# Shaping a minibinder against a slow loris dehydrogenase

The target is trans-1,2-dihydrobenzene-1,2-diol dehydrogenase isoform X1 from Nycticebus coucang, possibly just one domain of it: MEAIWTCFFPASEALRSVLAQGTLGDLRVARAEFGKDLTHVPWPVDWAQAGRGLLDIGIYCLQFISMVFGGQKPEKISAMGRRHETGVDDTVSVLLQYPGGVHGSFTCSITAQLSNTALVISTKGMAQILDPCWCPTELVVQGQHKEFPLPPGPKECNFTNGIGMSYEAKHVRDCLCKGLKESPVIPLAESELLADILEEVRKALGVTFLQDKY

The starting binder has 94 residues: GEITVRFSRERHARAVEAVVRLIFGDLATVERDGDTLTVTFGEGISELIVARIIYQSFFEIFVLSDDPDFPFTSEAAADLVALERKIDRLERNQ

A model of the two together, with the target as the first chain:
């Protein structure tokens, strides 16, 4: 259940609804950018060798693209990146080709602030999730802004849109109360697909987790 | 079942405590003693699921938030690595 809270935001639900209605026409491109400057923190050797930091951000971008393309398996994956002097990948761009010749791409970084937006482009229009795309409160559909303000919540959750964790809380509670072993919003098969894609990206970049290497 | 996590700072445990209480409500008991968080849960909830929620909460608070009240420090980075290792161990032992 990685990157799960984003998919429970009302802005994400609204985007899924727009895509399901077909009003944007035929999908062509999905793109996401997510980058934060974490250079003020010395990176631990274990974290650098594990390579998890960048992919823990990249999963948010990948989940968006996968959602747009209906959880389909990409037919082709290409990745290119830059390595920090400590050996971790610090900035990566990934291109994914899907059935029908349409594609997704994302760029993620732990050394630079990026636009932190996500968008889908189709034959009859586009939709965009505005910054911050990992905890969205604004969706633009064909130039029309839609706002999804957060509910009020405890002060301890006042980090960036942190009250949005109430959406995840509601979903987790609903699953547990129903005796579900997996989320109907992000089922185990999709989580496994995302993990497989990230592994292929990691191999393309030369990133290897210590336990995977041995 | 029960899971116990020790953080580098009491402040890290406090922040995660607040989010985990929000997520679980009355479905789990969340207790904090200084820098140590203990979550007690019943049937239908696994130690691995709780560990993943703790990790995700920590990541979202300290890595993603950009809030000066929740800075990503060297100690937060160390806690992140320790949580990842705990999850890896639980995955191997299931």
């Amino acid at each position: 259940m990685e990157a799960i809270w984003t998919c429970f935001f009302p802005a994400s639900e609204a985007l899924r609804s727009v895509l399901a209605q077909g009003t944007l026409g035929d999908l062509r491109v999905a793109r996401a950018e997510f980058g934060k400057d974490l250079t003020h923190v010395p990176w631990p050797v274990d974290w650098a060798q594990a390579g998890r930091g960048l992919l823990d951000i990249g999963i948010y971008c990948l989940q968006f693209i996968s959602m747009v393309f209906g959880g389909q398996k990409p037919e082709k994956i290409s990745a290119m990146g830059r390595r920090h002097e400590t050996g971790v990948d610090d900035t990566v761009s990934v291109l994914l080709q899907y059935p029908g010749g349409v594609h997704g791409s994302f760029t993620c970084s732990i050394t630079a602030q990026l636009s932190n937006t996500a968008l889908v482009i189709s034959t009859k229009g586009m939709a965009q999730i505005l910054d911050p795309c990992w905890c969205p409160t604004e969706l633009v559909v064909q130039g029309q802004h839609k706002e999804f303000p957060l509910p009020p919540g405890p002060k301890e959750c006042n980090f960036t849109n942190g009250i949005g964790m109430s959406y995840e809380a509601k979903h987790v509670r609903d699953c547990l109360c129903k005796g579900l072993k997996e989320s109907p919003v992000i089922p185990l098969a999709e989580s496994e697909l995302l993990a497989d894609i990230l592994e292929e990206v990691r191999k393309a970049l030369g990133v290897t987790f210590l336990q995977d290497k041995y | 079942g029960e899971i116990t996590v020790r953080f580098s700072r009491e402040r890290h445990a406090r922040a995660v405590e607040a989010v985990v209480r929000l997520i679980f409500g009355d479905l789990a008991t969340v207790e904090r003693d200084g820098d140590t968080l203990t979550v007690t849960f019943g049937e239908g909830i696994s130690e691995l699921i709780v560990a993943r929620i703790i990790y995700q909460s920590f990541f979202e608070i300290f890595v993603l938030s950009d809030d000066p009240d929740f800075p990503f420090t060297s100690e937060a980075a160390a806690d992140l690595v320790a949580l990842e290792r705990k999850i890896d161990r639980l995955e191997r032992n299931q």

The binder's helix 1 lies against target F159 and M165, helix 2 against target W5, D56 and Y60, and helix 3 against target P44, W47 and R52. Target residues are always labelled as such; all others are the binder's.

Every structure and effect on binding here is a computational prediction, not a measurement. Each variant is made from and compared with the template, the best design so far.

## Helix 2 and the surface around target W5

The first variant is Q56->R + E60->L, both in helix 2. Q56 grazes the target's N-terminus and E168, while E60 hydrogen-bonds to target W5 and Y60 and rests against target M165. For this variant, binding probably improves, and it becomes the template.

R56 forms a salt bridge with target E168 and hydrogen-bonds to the backbone of target A3. L60 lies against target W5 and M165. The gain may come from the new charge pair, from removing a carboxylate from greasy surroundings, or both.

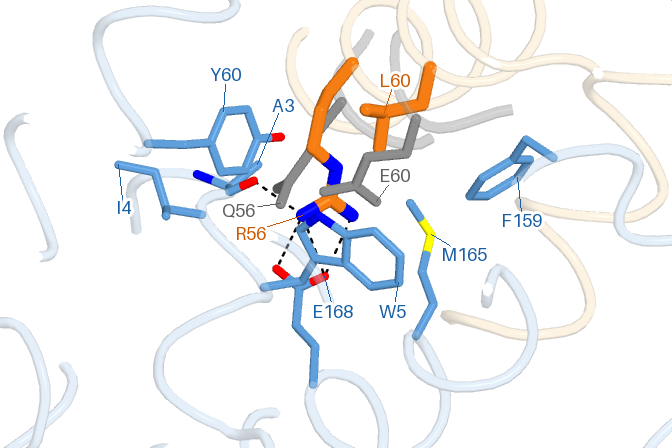
Q56->R and E60->L near target A3, W5, M165 and E168, with old side chains gray, new ones orange and target residues blue. Throughout, dashed lines are the polar contacts of just the one model drawn; the text follows the consensus of the predictions, so the two can differ.

R56->H + F70->N replaces that arginine and a loop phenylalanine that brushes target N158. The prediction: no change in binding, so the template stays.

H56 loses the salt bridge but keeps the bond to target A3 and adds one to target Y60, which may compensate. N70 makes no lasting contact.

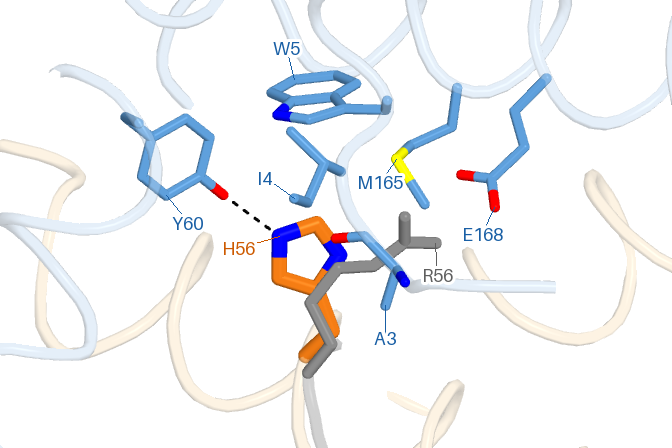
R56->H near target A3, W5, Y60 and E168.

## The flanking helices and the middle of helix 2

V19->G + L27->N + A77->Y alters three separate contacts: V19 with target F159 and M165, L27 with target R173 and L176, and A77 with target P44. With these mutations, predicted binding comes out weaker than for the template.

The binder shifts position. Y77 reaches target W47 and N27 retains target L176, but G19 hardly touches anything. Glycine removes hydrophobic surface and tends to loosen helices, making it one plausible culprit.

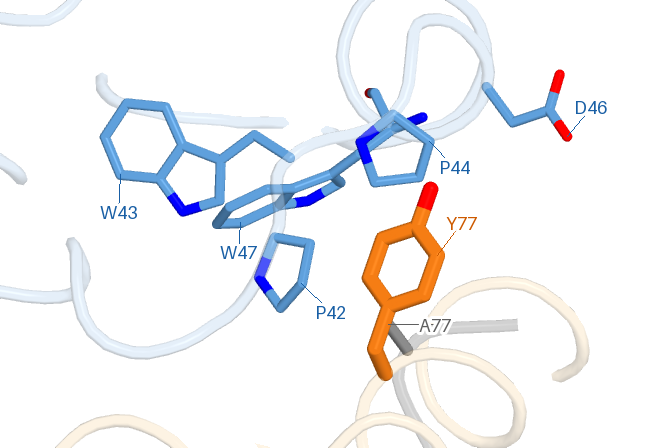
A77->Y near target P44 and W47.

In L22->A + L60->Y, the helix 1 leucine starts against target I163, M165 and S166, and L60 against target W5 and M165. The pair is likely a setback.

A22 has only a backbone hydrogen bond to target R173, while the new tyrosine extends to target C135 and N161. Lost packing at 22 or excess bulk at 60 could be responsible.

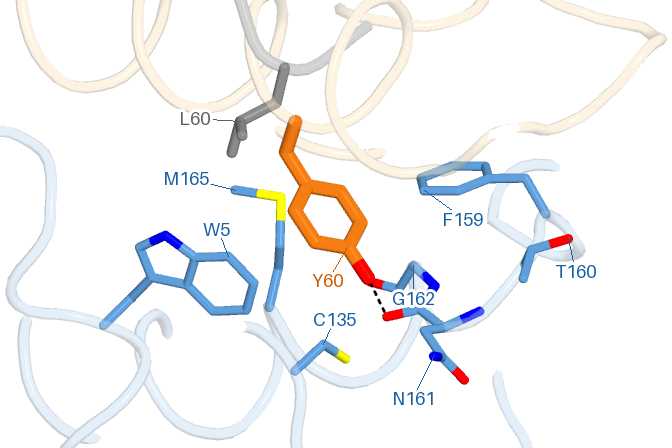
L60->Y near target W5, C135, N161 and M165.

Next is F59->N + I61->L + R85->K. F59 covers target D56 and I57, I61 touches target F159, and R85 has no steady partner. For this variant, binding probably deteriorates.

The binder settles differently: N59 meets target E2, L61 touches target N158 and F159, and V63 leaves target L38. K85 stays free. As the other two mutations are conservative, the missing aromatic ring is the likeliest cause.

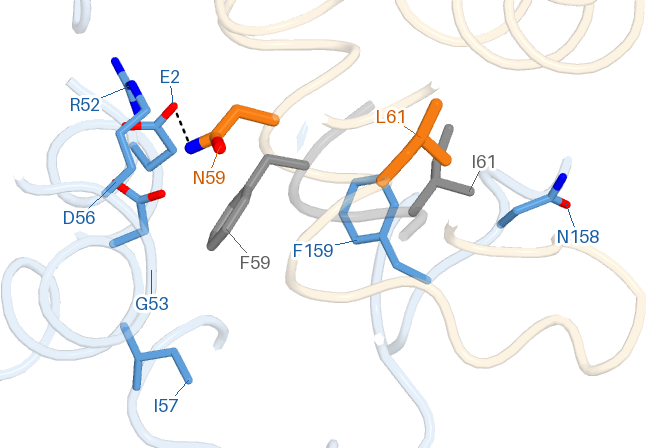
F59->N and I61->L near target E2, D56, I57 and F159.

F59->A + L60->H takes the same ring away from target D56 and I57 and replaces the leucine beside target W5. The computed verdict: a far worse binder.

H60 hydrogen-bonds to target Y60, but A59 has no stable contact, and V63 again leaves target L38. A new polar bond apparently cannot repay the lost packing, and histidine may itself fit poorly.

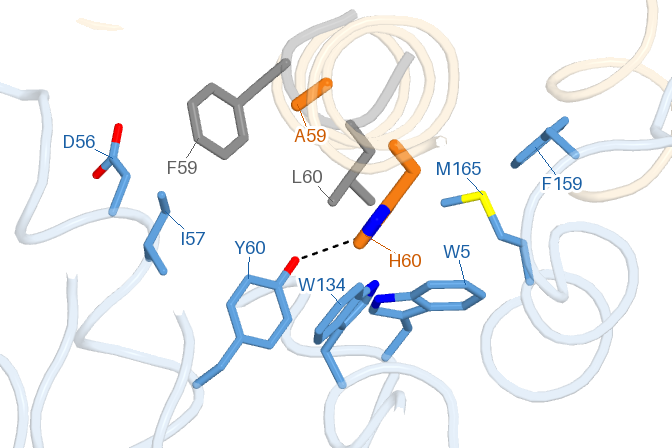
F59->A and L60->H near target W5, D56, I57 and Y60.

## Helices 2 and 3, from target W5 to R52

L60->A + E84->D shortens the leucine against target W5 and M165 and the helix 3 glutamate against target R52. With both, modelled binding comes out stronger than for the template, and they are carried forward.

D84 forms a salt bridge with target R52 and a hydrogen bond with target W47. A60 only skims the surface, but R56 now meets target W5 and L64 meets target Y60. The shorter acid may place its charge better, while alanine may let helix 2 sit closer.

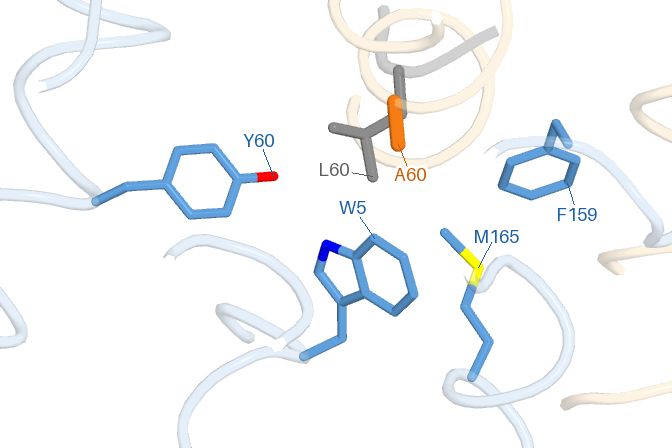
L60->A near target W5, F159 and M165.

F59->N + D84->W replaces the ring now lying on target G53, D56 and I57, and the aspartate bonded to target W47 and R52. This is likely a major setback.

W84 leans on target R52 without either polar bond, and N59 just grazes target Y60. Neighbors Y55, V63 and L64 lose contacts too, suggesting that two anchors weaken at once.

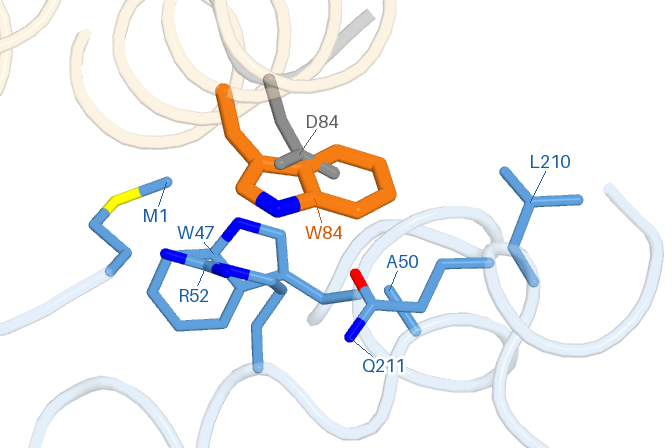
D84->W near target W47 and R52.

## The loops and the helices beside them

L27->E + D67->N + S74->A changes two loops and helix 3. L27 touches target R173 and L176, D67 brushes target N158 and F159, and S74 brushes target V41. For this variant, binding probably improves, and all three mutations enter the template.

N67 hydrogen-bonds to the backbone of target N158, plausibly because an amide can donate a hydrogen where aspartate cannot. E27 keeps target L176, and A74 remains peripheral. Elsewhere, I45 gains target L176 and S65 gains target F159, so the benefit may be spread out.

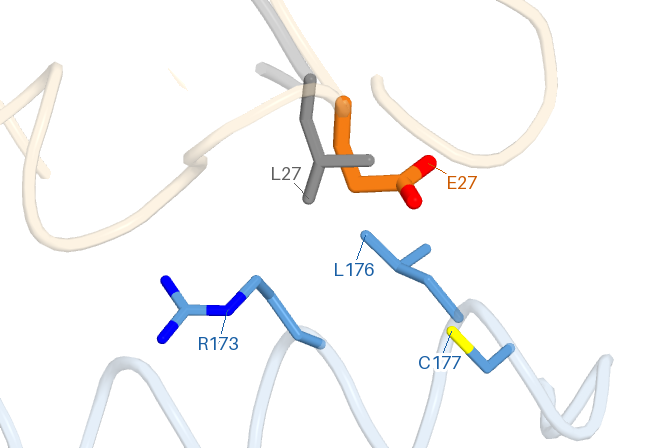
L27->E near target R173 and L176.

In L22->F + F24->Q + A60->F, L22 starts on target M165 and S166, F24 scarcely reaches target R173, and A60 rests on target W5. The prediction: a much worse binder.

F22 moves toward target P154 and C157, Q24 stays marginal, and F60 touches target W5, Y60, W134, F159 and M165. More contact need not mean a better fit: V19 loses target M165, and E27 and I45 lose target L176, perhaps because the rings displace their surroundings.

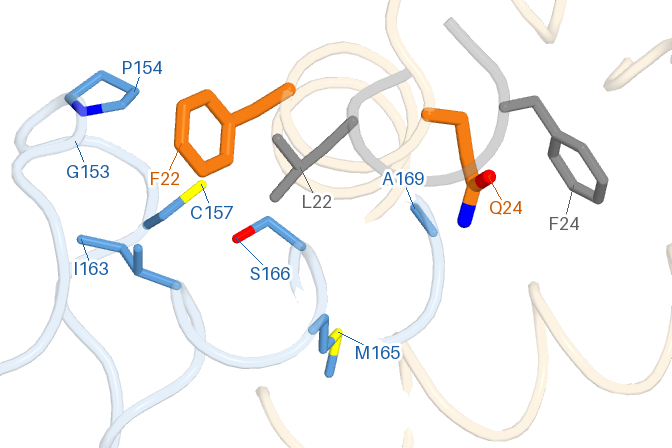
L22->F and F24->Q near target P154, C157, I163 and A169.

R56->H + A74->D replaces the arginine bonded to target A3 and E168 and an alanine grazing target V41 and P42. With this pair, predicted binding comes out far weaker than for the template.

D74 touches target P42, while H56 finds no steady partner. The earlier histidine kept hydrogen bonds in a template carrying L60, so its tolerance may depend on its neighbors. The new charge at 74 could also contribute.

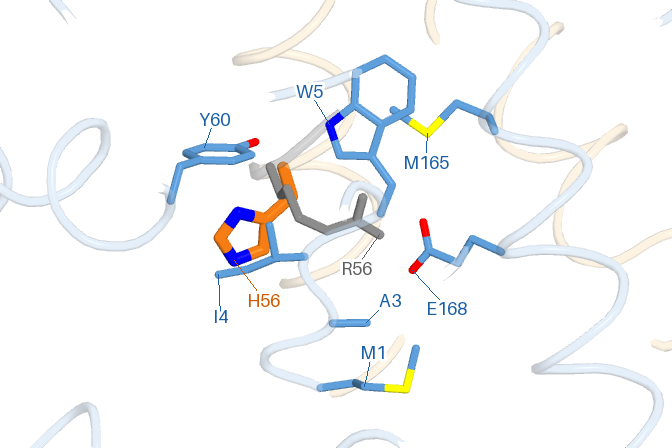
R56->H near target A3, W5, Y60 and E168.

A60->V + A74->H enlarges the alanine on target W5 and the one near target V41 and P42. This is likely a setback.

V60 adds target F159 and M165, and H74 remains at the margin, but S65 loses its bond to the backbone of target T160. Branched valine may crowd the site or suit the helix less well.

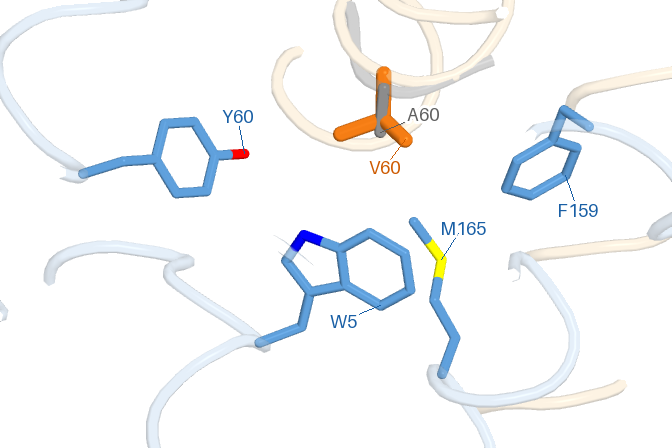
A60->V near target W5, F159 and M165.

## Helix 1 and the target loop around F159

V19->I + L80->V varies the valine on target F159 and M165 and the helix 3 leucine on target W43. For this variant, binding probably persists unchanged, and the template is kept.

I19 has the same partners, while V80 only brushes target W47. Both positions seem to tolerate modest aliphatic swaps, although opposing effects could cancel.

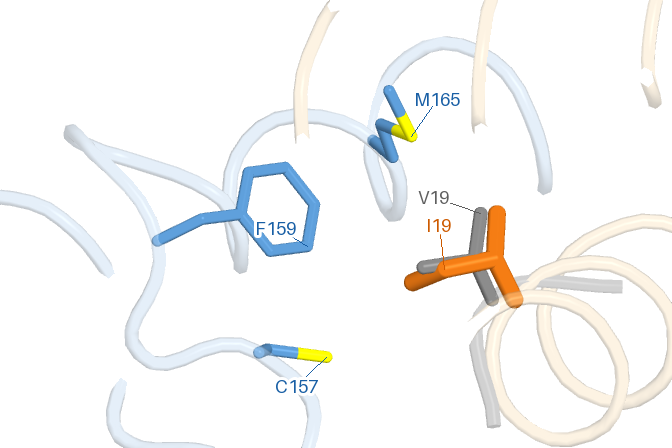
V19->I near target C157, F159 and M165.

F24->D + N67->E puts acids in place of the ring grazing target R173 and the amide bonded to target N158. The computed result: a far worse binder.

E67 rests on target F159 without the backbone bond, and D24 has no steady contact. F24's slight contact explains little, but it may support the binder's own fold, which a charge could disturb.

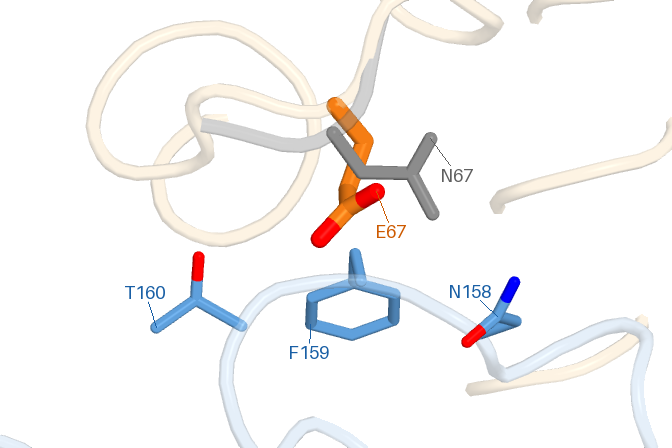
N67->E near target N158, F159 and T160.

L22->Y + R56->N changes the leucine on target M165 and S166 and the arginine holding target A3 and E168. With these, modelled binding comes out much weaker than for the template.

Y22 keeps the leucine's partners and adds target P154 and C157, whereas N56 loses its hold entirely. Packing by V63, L64 and F72 also thins. Losing arginine is the simpler explanation, though tyrosine's bulk may contribute.

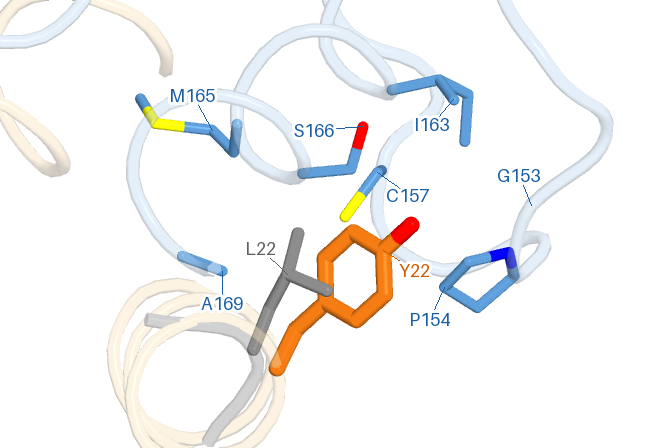
L22->Y near target P154, C157, M165 and S166.

## The whole interface

The best design carries L27->E + Q56->R + E60->A + D67->N + S74->A + E84->D. It is predicted to bind far better than the start, with a confidently modelled interface.

Its sequence is: GEITVRFSRERHARAVEAVVRLIFGDEATVERDGDTLTVTFGEGISELIVARIIYRSFFAIFVLSDNPDFPFTAEAAADLVALDRKIDRLERNQ

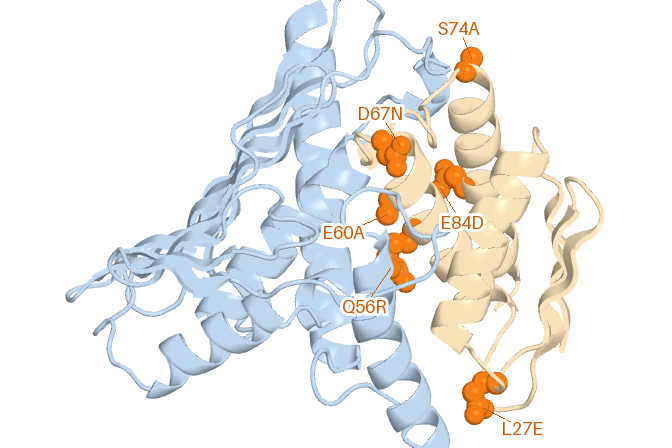
The final complex, with the target pale blue, the binder pale orange and side chains that differ from the start as orange spheres.

Because mutations always come in groups, preferences at single positions are inferences. On helix 2, the predictions favor arginine at 56 for target A3 and E168, phenylalanine at 59 over target D56 and I57, and a small alanine at 60 against target W5. On helix 1, they favor aliphatic side chains at 19 and 22 around target M165. Asparagine at 67 suits the backbone of target N158, and aspartate at 84 suits target W47 and R52. The untested L64, F72 and V81 add hydrophobic packing, and D88 also pairs with target R52.

The predictions argue against removing the ring at 59, bulky or branched residues at 60, glycine at 19, alanine or aromatics at 22, and polar residues at 24. They also disfavor replacements at 56, 67 or 84 that give up those polar bonds without making new ones.